# Designing a minibinder for a phage portal protein

The target is a phage portal protein: MIQKIKSIIVQAIEDIGMEIIPANTTKPKPPLPYATYNIIAPYIKERGKGNLSVYQDGDSTFLKRDEQYKITVSFNVYSEENESTIDWAIKLRQWFLFWGLDFIQEQNVAVVNVGNIENRTVFLIDSYEYKHGFDVQLRLTNEQIRTVEAIENIDLGGM

The starting binder is: SNYDFGSPSEDYDAILELGDEIAAAPAQERQALLEAFLASYRRQVGTGEKAQRAVARLRRLMQRVINQ

The two are predicted to dock like this:
Amino acid sequence: MIQKIKSIIVQAIEDIGMEIIPANTTKPKPPLPYATYNIIAPYIKERGKGNLSVYQDGDSTFLKRDEQYKITVSFNVYSEENESTIDWAIKLRQWFLFWGLDFIQEQNVAVVNVGNIENRTVFLIDSYEYKHGFDVQLRLTNEQIRTVEAIENIDLGGM
Amino acid sequence: SNYDFGSPSEDYDAILELGDEIAAAPAQERQALLEAFLASYRRQVGTGEKAQRAVARLRRLMQRVINQ
Repeated sequence: MIQKIKSIIVQAIEDIGMEIIPANTTKPKPPLPYATYNIIAPYIKERGKGNLSVYQDGDSTFLKRDEQYKITVSFNVYSEENESTIDWAIKLRQWFLFWGLDFIQEQNVAVVNVGNIENRTVFLIDSYEYKHGFDVQLRLTNEQIRTVEAIENIDLGGM
Repeated sequence: SNYDFGSPSEDYDAILELGDEIAAAPAQERQALLEAFLASYRRQVGTGEKAQRAVARLRRLMQRVINQ
């Protein structure tokens, strides 16, 4: 899961030309503009989305269970001015709506929902931190595979 | 149209502008807009294997805009 999300982020950076870093990092911030990502809901189970299958690989028989689940990734964009922050947020959002979909699908990930851009600007004592963000909901597959013995352990009744 | 290429963000801005231009154009003009853009884009990104993949990817994505 995490490696797929990182690959998606790397491709977004390359396509858009804006740095996107993990939220809550201890590393120095990049120059503005930049975005952060945060996995705020790491596993949302979907009802009725389980599959069981049996397959052969060499001399072994395998039982495979696939379960789809959703995650929510929160993006926040930062820039020097409010209007440029909105513009960069729109550009990042459009990547998830269209321009990045081919790459995301190649990762066996689906975009379920792309939220509206919200003003998330933080008022500080002596300044504003311009911040606009949106949430993306992605669907992934959790795959579980085990070996089965040939005759006594194969349960084919439900398949 | 002349597109402003150079940095990744300039290339992305140009790609977004192309998408809007194609969507606003009459259907019979859309393919020609794409081909004109790709000619300029190829000059910017070059002829290497990575550049050829980038051009092919962009063509595939823009063809979806044309076919809407």

The structures and binding effects described here may be plausible, but all are computed, not measured.

## Step 1: L61Y+M62L

Q: In the binder's third helix, Leu61 rests against target Trp99 and Asp102, and Met62 also touches Trp99. What does L61Y+M62L do?

A: The pair is expected to reduce affinity, so the starting sequence remains the working design. No reliable bound structure emerges. Tyrosine may be too bulky for the leucine's place, but either mutation could be responsible.

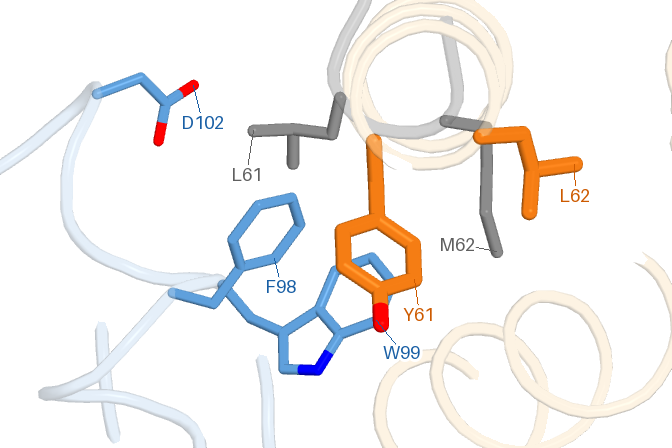
L61Y+M62L is overlaid on the earlier pose near target Phe98, Trp99 and Asp102, with old side chains in gray, new ones in orange and target residues in blue. In every panel, a dashed line is a polar contact in that particular model; the text goes by what most predictions agree on, which may be fewer bonds.

## Step 2: R57H+M62F

Q: Binder Arg57 forms salt bridges with target Asp15 and Asp102 and hydrogen-bonds to the backbone of Trp99, the residue that binder Met62 touches. How does R57H+M62F fare?

A: It is expected to hurt and is dropped. The variant cannot be placed on the target with confidence. Histidine, shorter and mostly uncharged, would struggle to replace those salt bridges, though the rigid phenylalanine may also contribute.

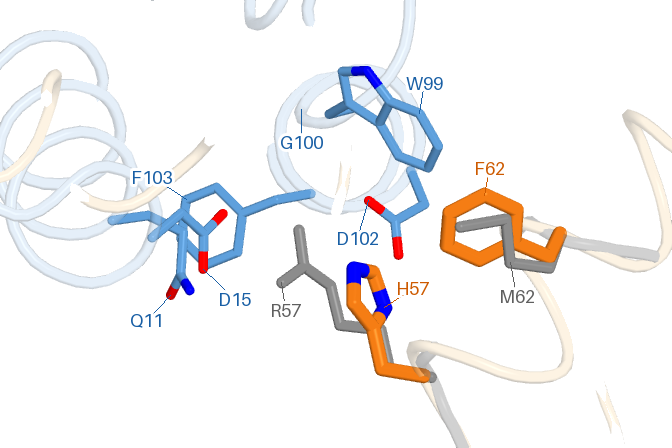
R57H+M62F is overlaid on the earlier pose near target Asp15, Trp99 and Asp102.

## Step 3: Y12L

Q: Tyr12, in the binder's first helix, nestles among target Asp15, Ile16, Lys91 and Trp99 and hydrogen-bonds to the Lys91 backbone. What happens with Y12L?

A: This mutation is expected to reduce affinity, so tyrosine stays. The bound arrangement becomes uncertain. Leucine is hydrophobic but has neither the ring nor the hydroxyl, and the site probably uses one or both.

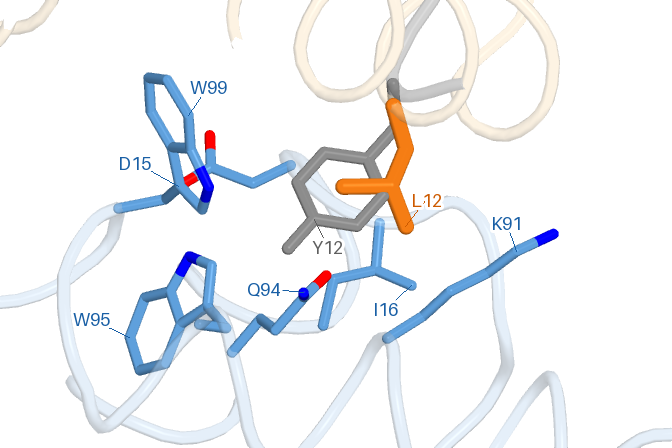
Y12L is superimposed on the earlier pose among target Asp15, Ile16, Lys91 and Trp99.

## Step 4: Y12F+R57N

Q: Binder Tyr12 and Arg57 both hydrogen-bond to the target's backbone, and Arg57 pairs with target Asp15 and Asp102. What comes of Y12F+R57N?

A: Together they are expected to hurt, and neither is kept. There is no dependable model of the complex. Losing the hydroxyl, the positive charge or both could explain the result.

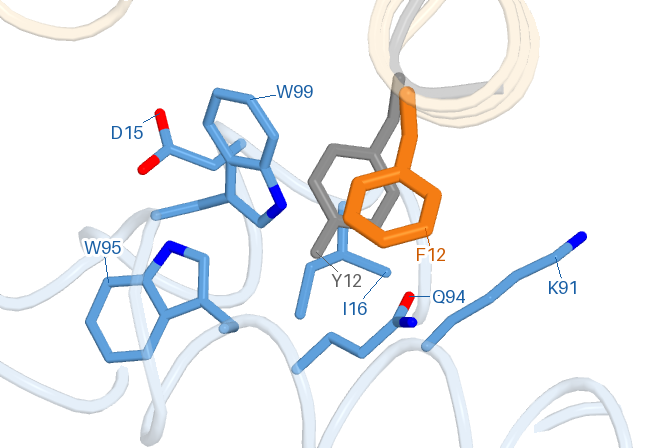
Y12F is superimposed on the earlier pose near target Lys91, Trp95 and Trp99.

## Step 5: Q28E+L38I

Q: Gln28 and Leu38 sit in the binder's second helix, with no lasting contact with the target. What is the effect of Q28E+L38I?

A: The pair is expected to enhance affinity greatly, and both mutations enter the working design. Neither new residue engages the target steadily, so their contacts do not explain the gain. A change in overall charge or in the packing of the binder's helices is possible, but neither mutation can be credited alone.

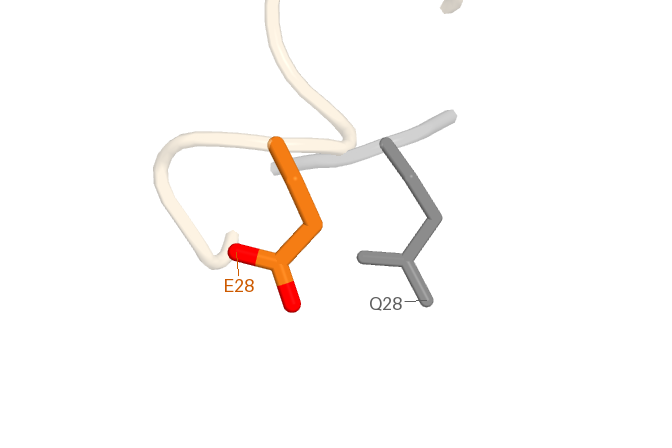
Q28E is shown with no target residue close enough to draw.

## Step 6: A54I

Q: Ala54, in the binder's third helix, has no steady partner on the target. What does A54I bring?

A: It is expected to help and is carried forward. Ile54 just grazes target Trp99, while binder Arg57 loses its salt bridge to target Asp102. Extra hydrophobic bulk beside the tryptophan may outweigh that loss, although so light a contact is thin evidence.

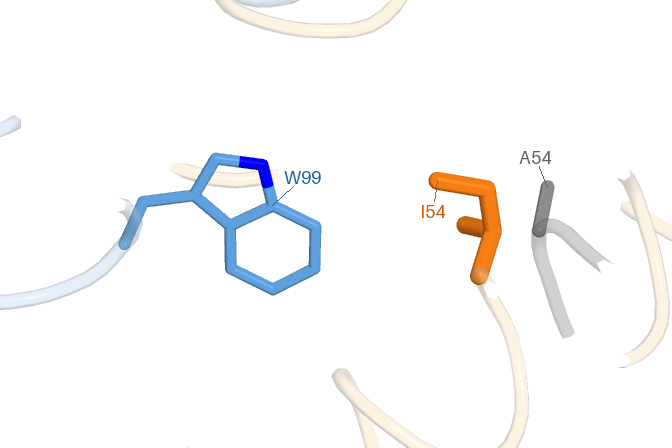
A54I is shown beside target Trp99.

## Step 7: Y12R+L58E

Q: Binder Tyr12 now touches target Trp95 as well as its earlier partners, hydrogen-bonding to the backbones of both Lys91 and Trp95. Binder Leu58 leans on target Trp99. How does Y12R+L58E compare?

A: It is expected to reduce affinity sharply and is discarded. No convincing binding mode is found. Both mutations put charges against largely hydrophobic surface, where shedding water is probably costly.

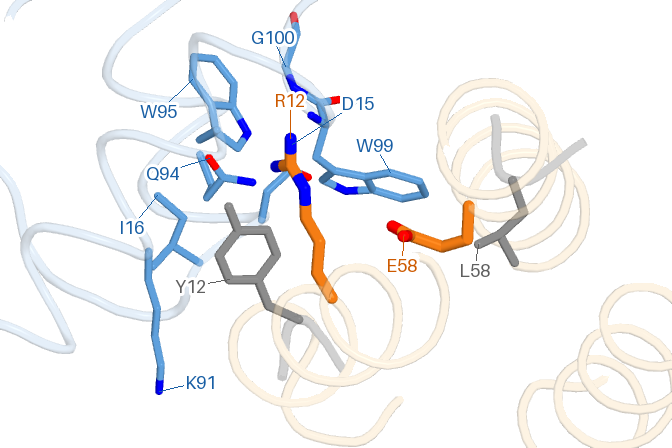
Y12R+L58E is overlaid on the earlier pose near target Ile16, Lys91, Trp95 and Trp99.

## Step 8: Y12L

Q: With binder Tyr12 contacting target Asp15, Ile16, Lys91, Trp95 and Trp99, what does Y12L do in the current working design?

A: Here it is expected to hurt badly, and tyrosine is retained. Leucine still reaches Ile16, Lys91 and Trp99, but gives up Asp15, Trp95 and the backbone hydrogen bonds. Binder Pro8 gains contact with target Gly17, and binder Ser9 with target Ile16 and Trp88, apparently without making up the difference.

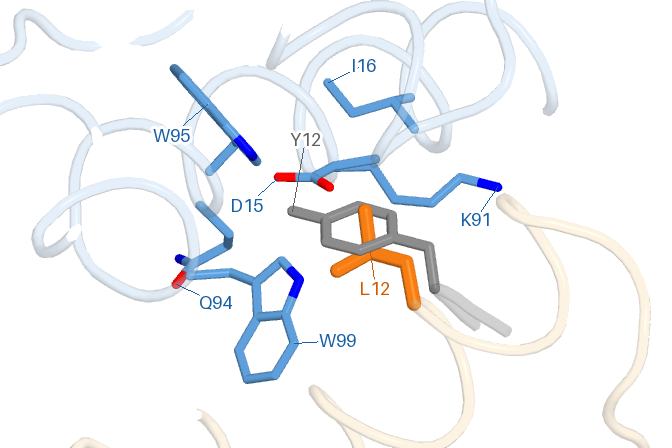
Y12L is shown among target Asp15, Ile16, Lys91, Trp95 and Trp99.

## Step 9: I15W

Q: Ile15, in the binder's first helix, lies against target Trp99. What follows from I15W?

A: The larger residue is expected to reduce affinity and is not adopted. It touches target Asp15 as well as Trp99, and its neighbours rearrange. Binder Leu16 gains contact with Trp99 and Arg57 regains its bridge to target Asp102, but binder Arg57 and Leu58 no longer pack against Trp99. The bulky ring may disturb an already snug fit.

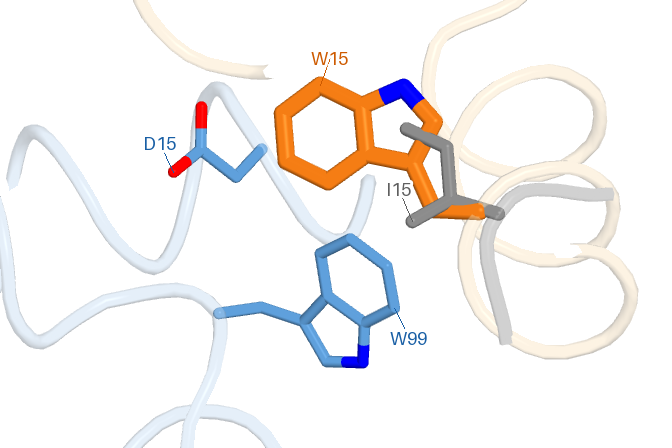
I15W is shown with target Asp15 and Trp99.

## Step 10: S7D+Y12F

Q: Binder Ser7 lies in a loop without a regular target contact, while Tyr12 hydrogen-bonds to the backbones of target Lys91 and Trp95. What about S7D+Y12F?

A: This combination is expected to hurt severely, leaving the working design as it is. Asp7 finds no steady partner. Phe12 keeps most of the ring's contacts but loses target Asp15 and the hydrogen bonds. That points to the missing hydroxyl, though a cost from S7D cannot be excluded.

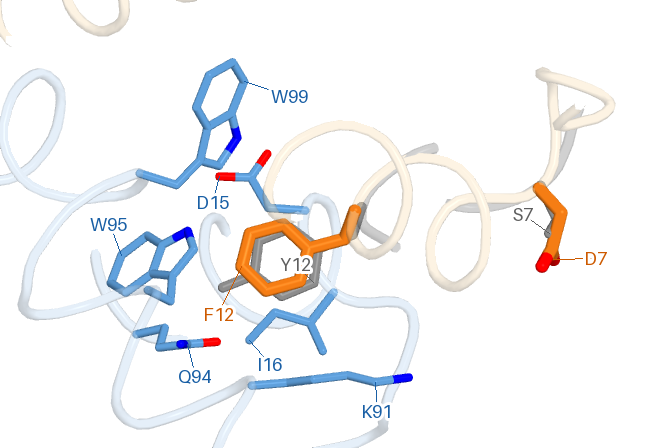
S7D+Y12F is shown with target Asp15, Ile16, Lys91, Trp95 and Trp99.

## Step 11: Y12E

Q: The ring of binder Tyr12 sits against target Ile16, Lys91, Trp95 and Trp99. How does the site respond to Y12E?

A: Glutamate is expected to reduce affinity greatly and is set aside. The binder's position is left unresolved. A carboxylate lacks the ring's broad surface and cannot normally donate a hydrogen bond to a backbone carbonyl, so it likely fills neither of tyrosine's roles.

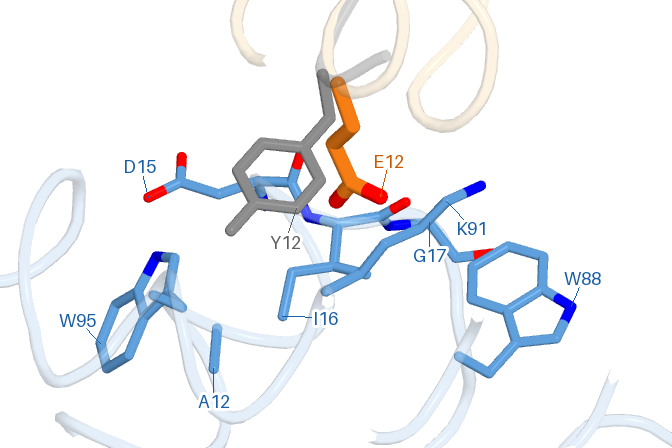
Y12E is laid over the earlier pose near target Ile16, Trp88, Lys91 and Trp95.

## Step 12: I15D

Q: Binder Ile15 presents a hydrocarbon side chain to target Trp99. What does I15D change?

A: It is expected to hurt a great deal, so isoleucine stays. Modelling yields no trustworthy complex. A short, charged side chain is probably a poor partner for the tryptophan, and aspartate may also weaken the helix.

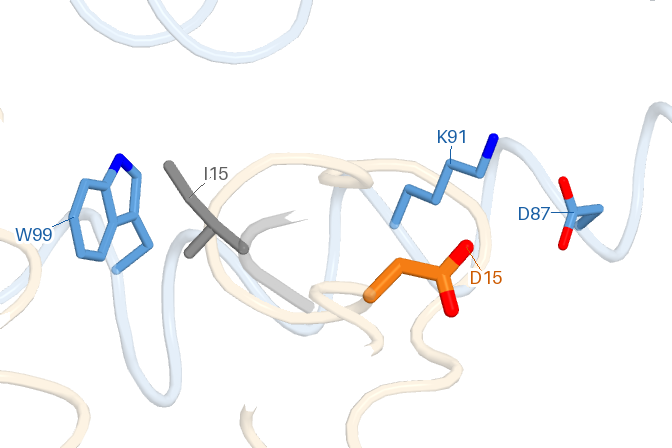
I15D is laid over the earlier pose near target Asp87, Lys91 and Trp99.

## Step 13: G19A

Q: Gly19, in the binder's first helix, makes no consistent contact with the target. How does G19A fare?

A: The mutation is expected to enhance affinity and joins the working design. The new methyl group meets target Phe98. It probably adds hydrophobic contact, and alanine may also steady the helix by replacing a flexible glycine.

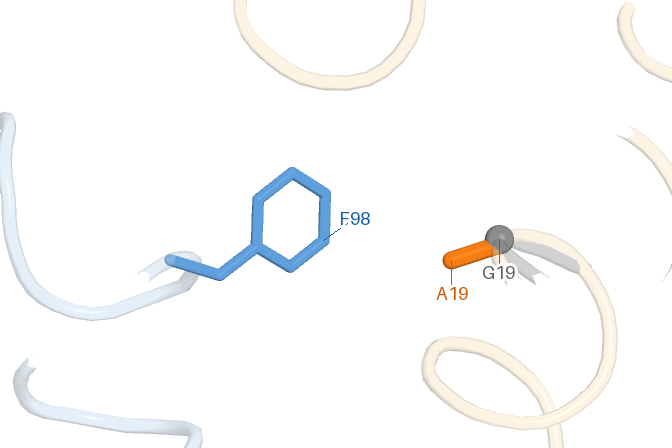
G19A is shown beside target Phe98.

## Step 14: S9L

Q: Ser9, early in the binder's first helix, only brushes target Ile16, Gly17 and Trp88. What happens with S9L?

A: Leucine is expected to hurt and is not kept. It settles against target Trp88 and Lys91, but binder Tyr12 loses touch with target Asp15, and binder Leu16 with Lys91. The new contacts seem to come at the expense of more useful ones.

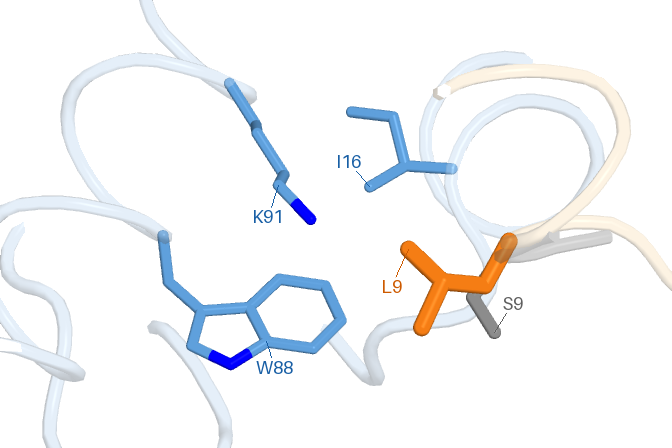
S9L is shown with target Ile16, Trp88 and Lys91.

## Step 15: I15A

Q: Binder Ile15 meets target Trp99 with a branched side chain. What is the effect of I15A?

A: Trimming it is expected to reduce affinity steeply, so the working design is unchanged. Alanine still touches Trp99, and binder Pro8 picks up target Glu14. However, binder Leu16 and Leu61 lose target Gln94 and Asp102 respectively, and binder Arg57 loses its hydrogen bond to the Trp99 backbone. Isoleucine's bulk may hold the surrounding interface in position.

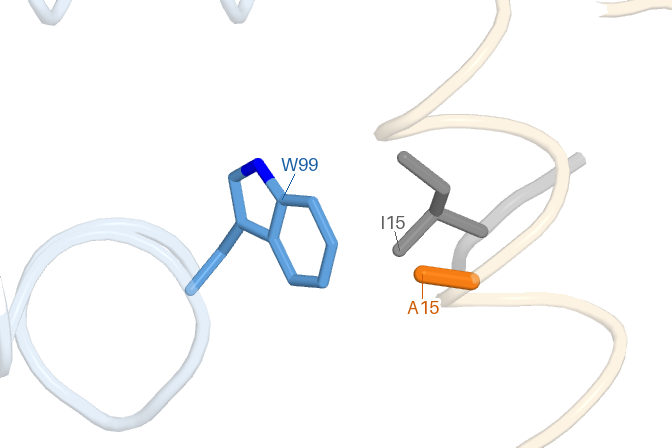
I15A is shown beside target Trp99.

## Step 16: P8V

Q: Pro8, at the start of the binder's first helix, skims target Glu14, Asp15, Ile16 and Gly17. What does P8V do?

A: It is expected to leave affinity about the same, and proline stays. Valine makes firmer contact with Asp15, Ile16 and Gly17, which suggests that extra packing here adds little.

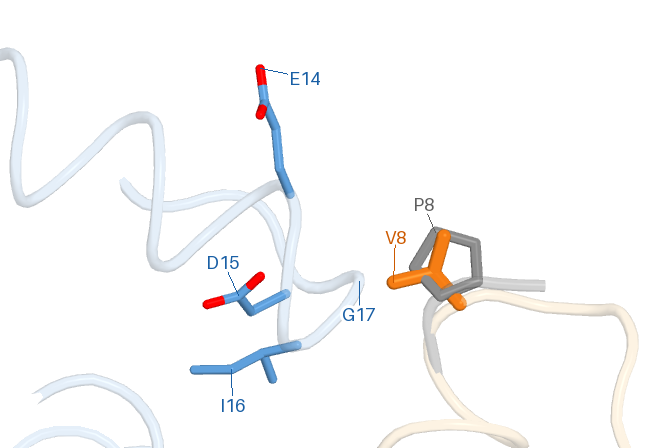
P8V is shown with target Glu14, Asp15, Ile16 and Gly17.

## What this target wants from a binder

The best design in the series carries Q28E+L38I+A54I+G19A and is predicted to bind far better than the start.

Its sequence is: SNYDFGSPSEDYDAILELADEIAAAPAEERQALLEAFIASYRRQVGTGEKAQRIVARLRRLMQRVINQ

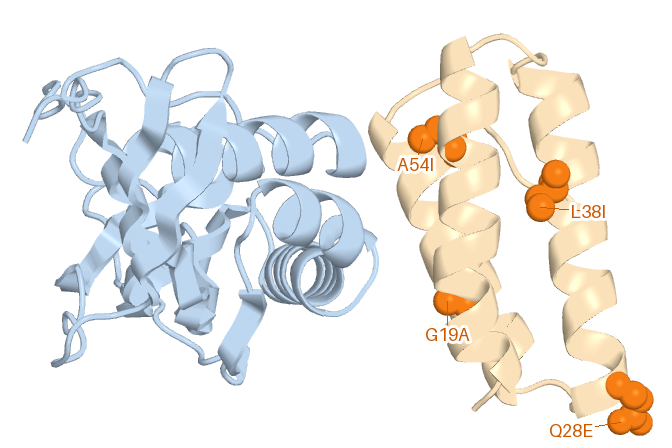
The whole final complex has the target in pale blue, the binder in pale orange and the side chains that differ from the start as orange spheres.

The predictions favor a binder whose first and third helices cover target Phe98 and Trp99 with hydrophobic side chains. Binder Ile15, Leu58 and Leu61 lie against Trp99, while Ala19, Leu61, Met62 and Val65 meet Phe98. Complementary charges border this patch: binder Asp13 pairs with target Lys91, binder Arg57 with target Asp15, and binder Arg60 and Arg64 with target Asp102. None of these charged residues is mutated alone, so their individual worth is uncertain.

The clearest preferences are at binder positions 12 and 15. Position 12 calls for tyrosine, probably because it combines ring packing with hydrogen bonds to the target's backbone. Position 15 suits a medium-sized hydrophobic residue, with isoleucine ahead of tryptophan and far ahead of alanine and aspartate. The predictions also favor alanine at 19, isoleucine at 54 and the Q28E+L38I pair, which shows that positions outside the interface can matter greatly.

They disfavor charges at 12 or 15, the loss of tyrosine's hydrogen bonds, and added bulk at 9 or 15 that gains contacts while costing its neighbours theirs.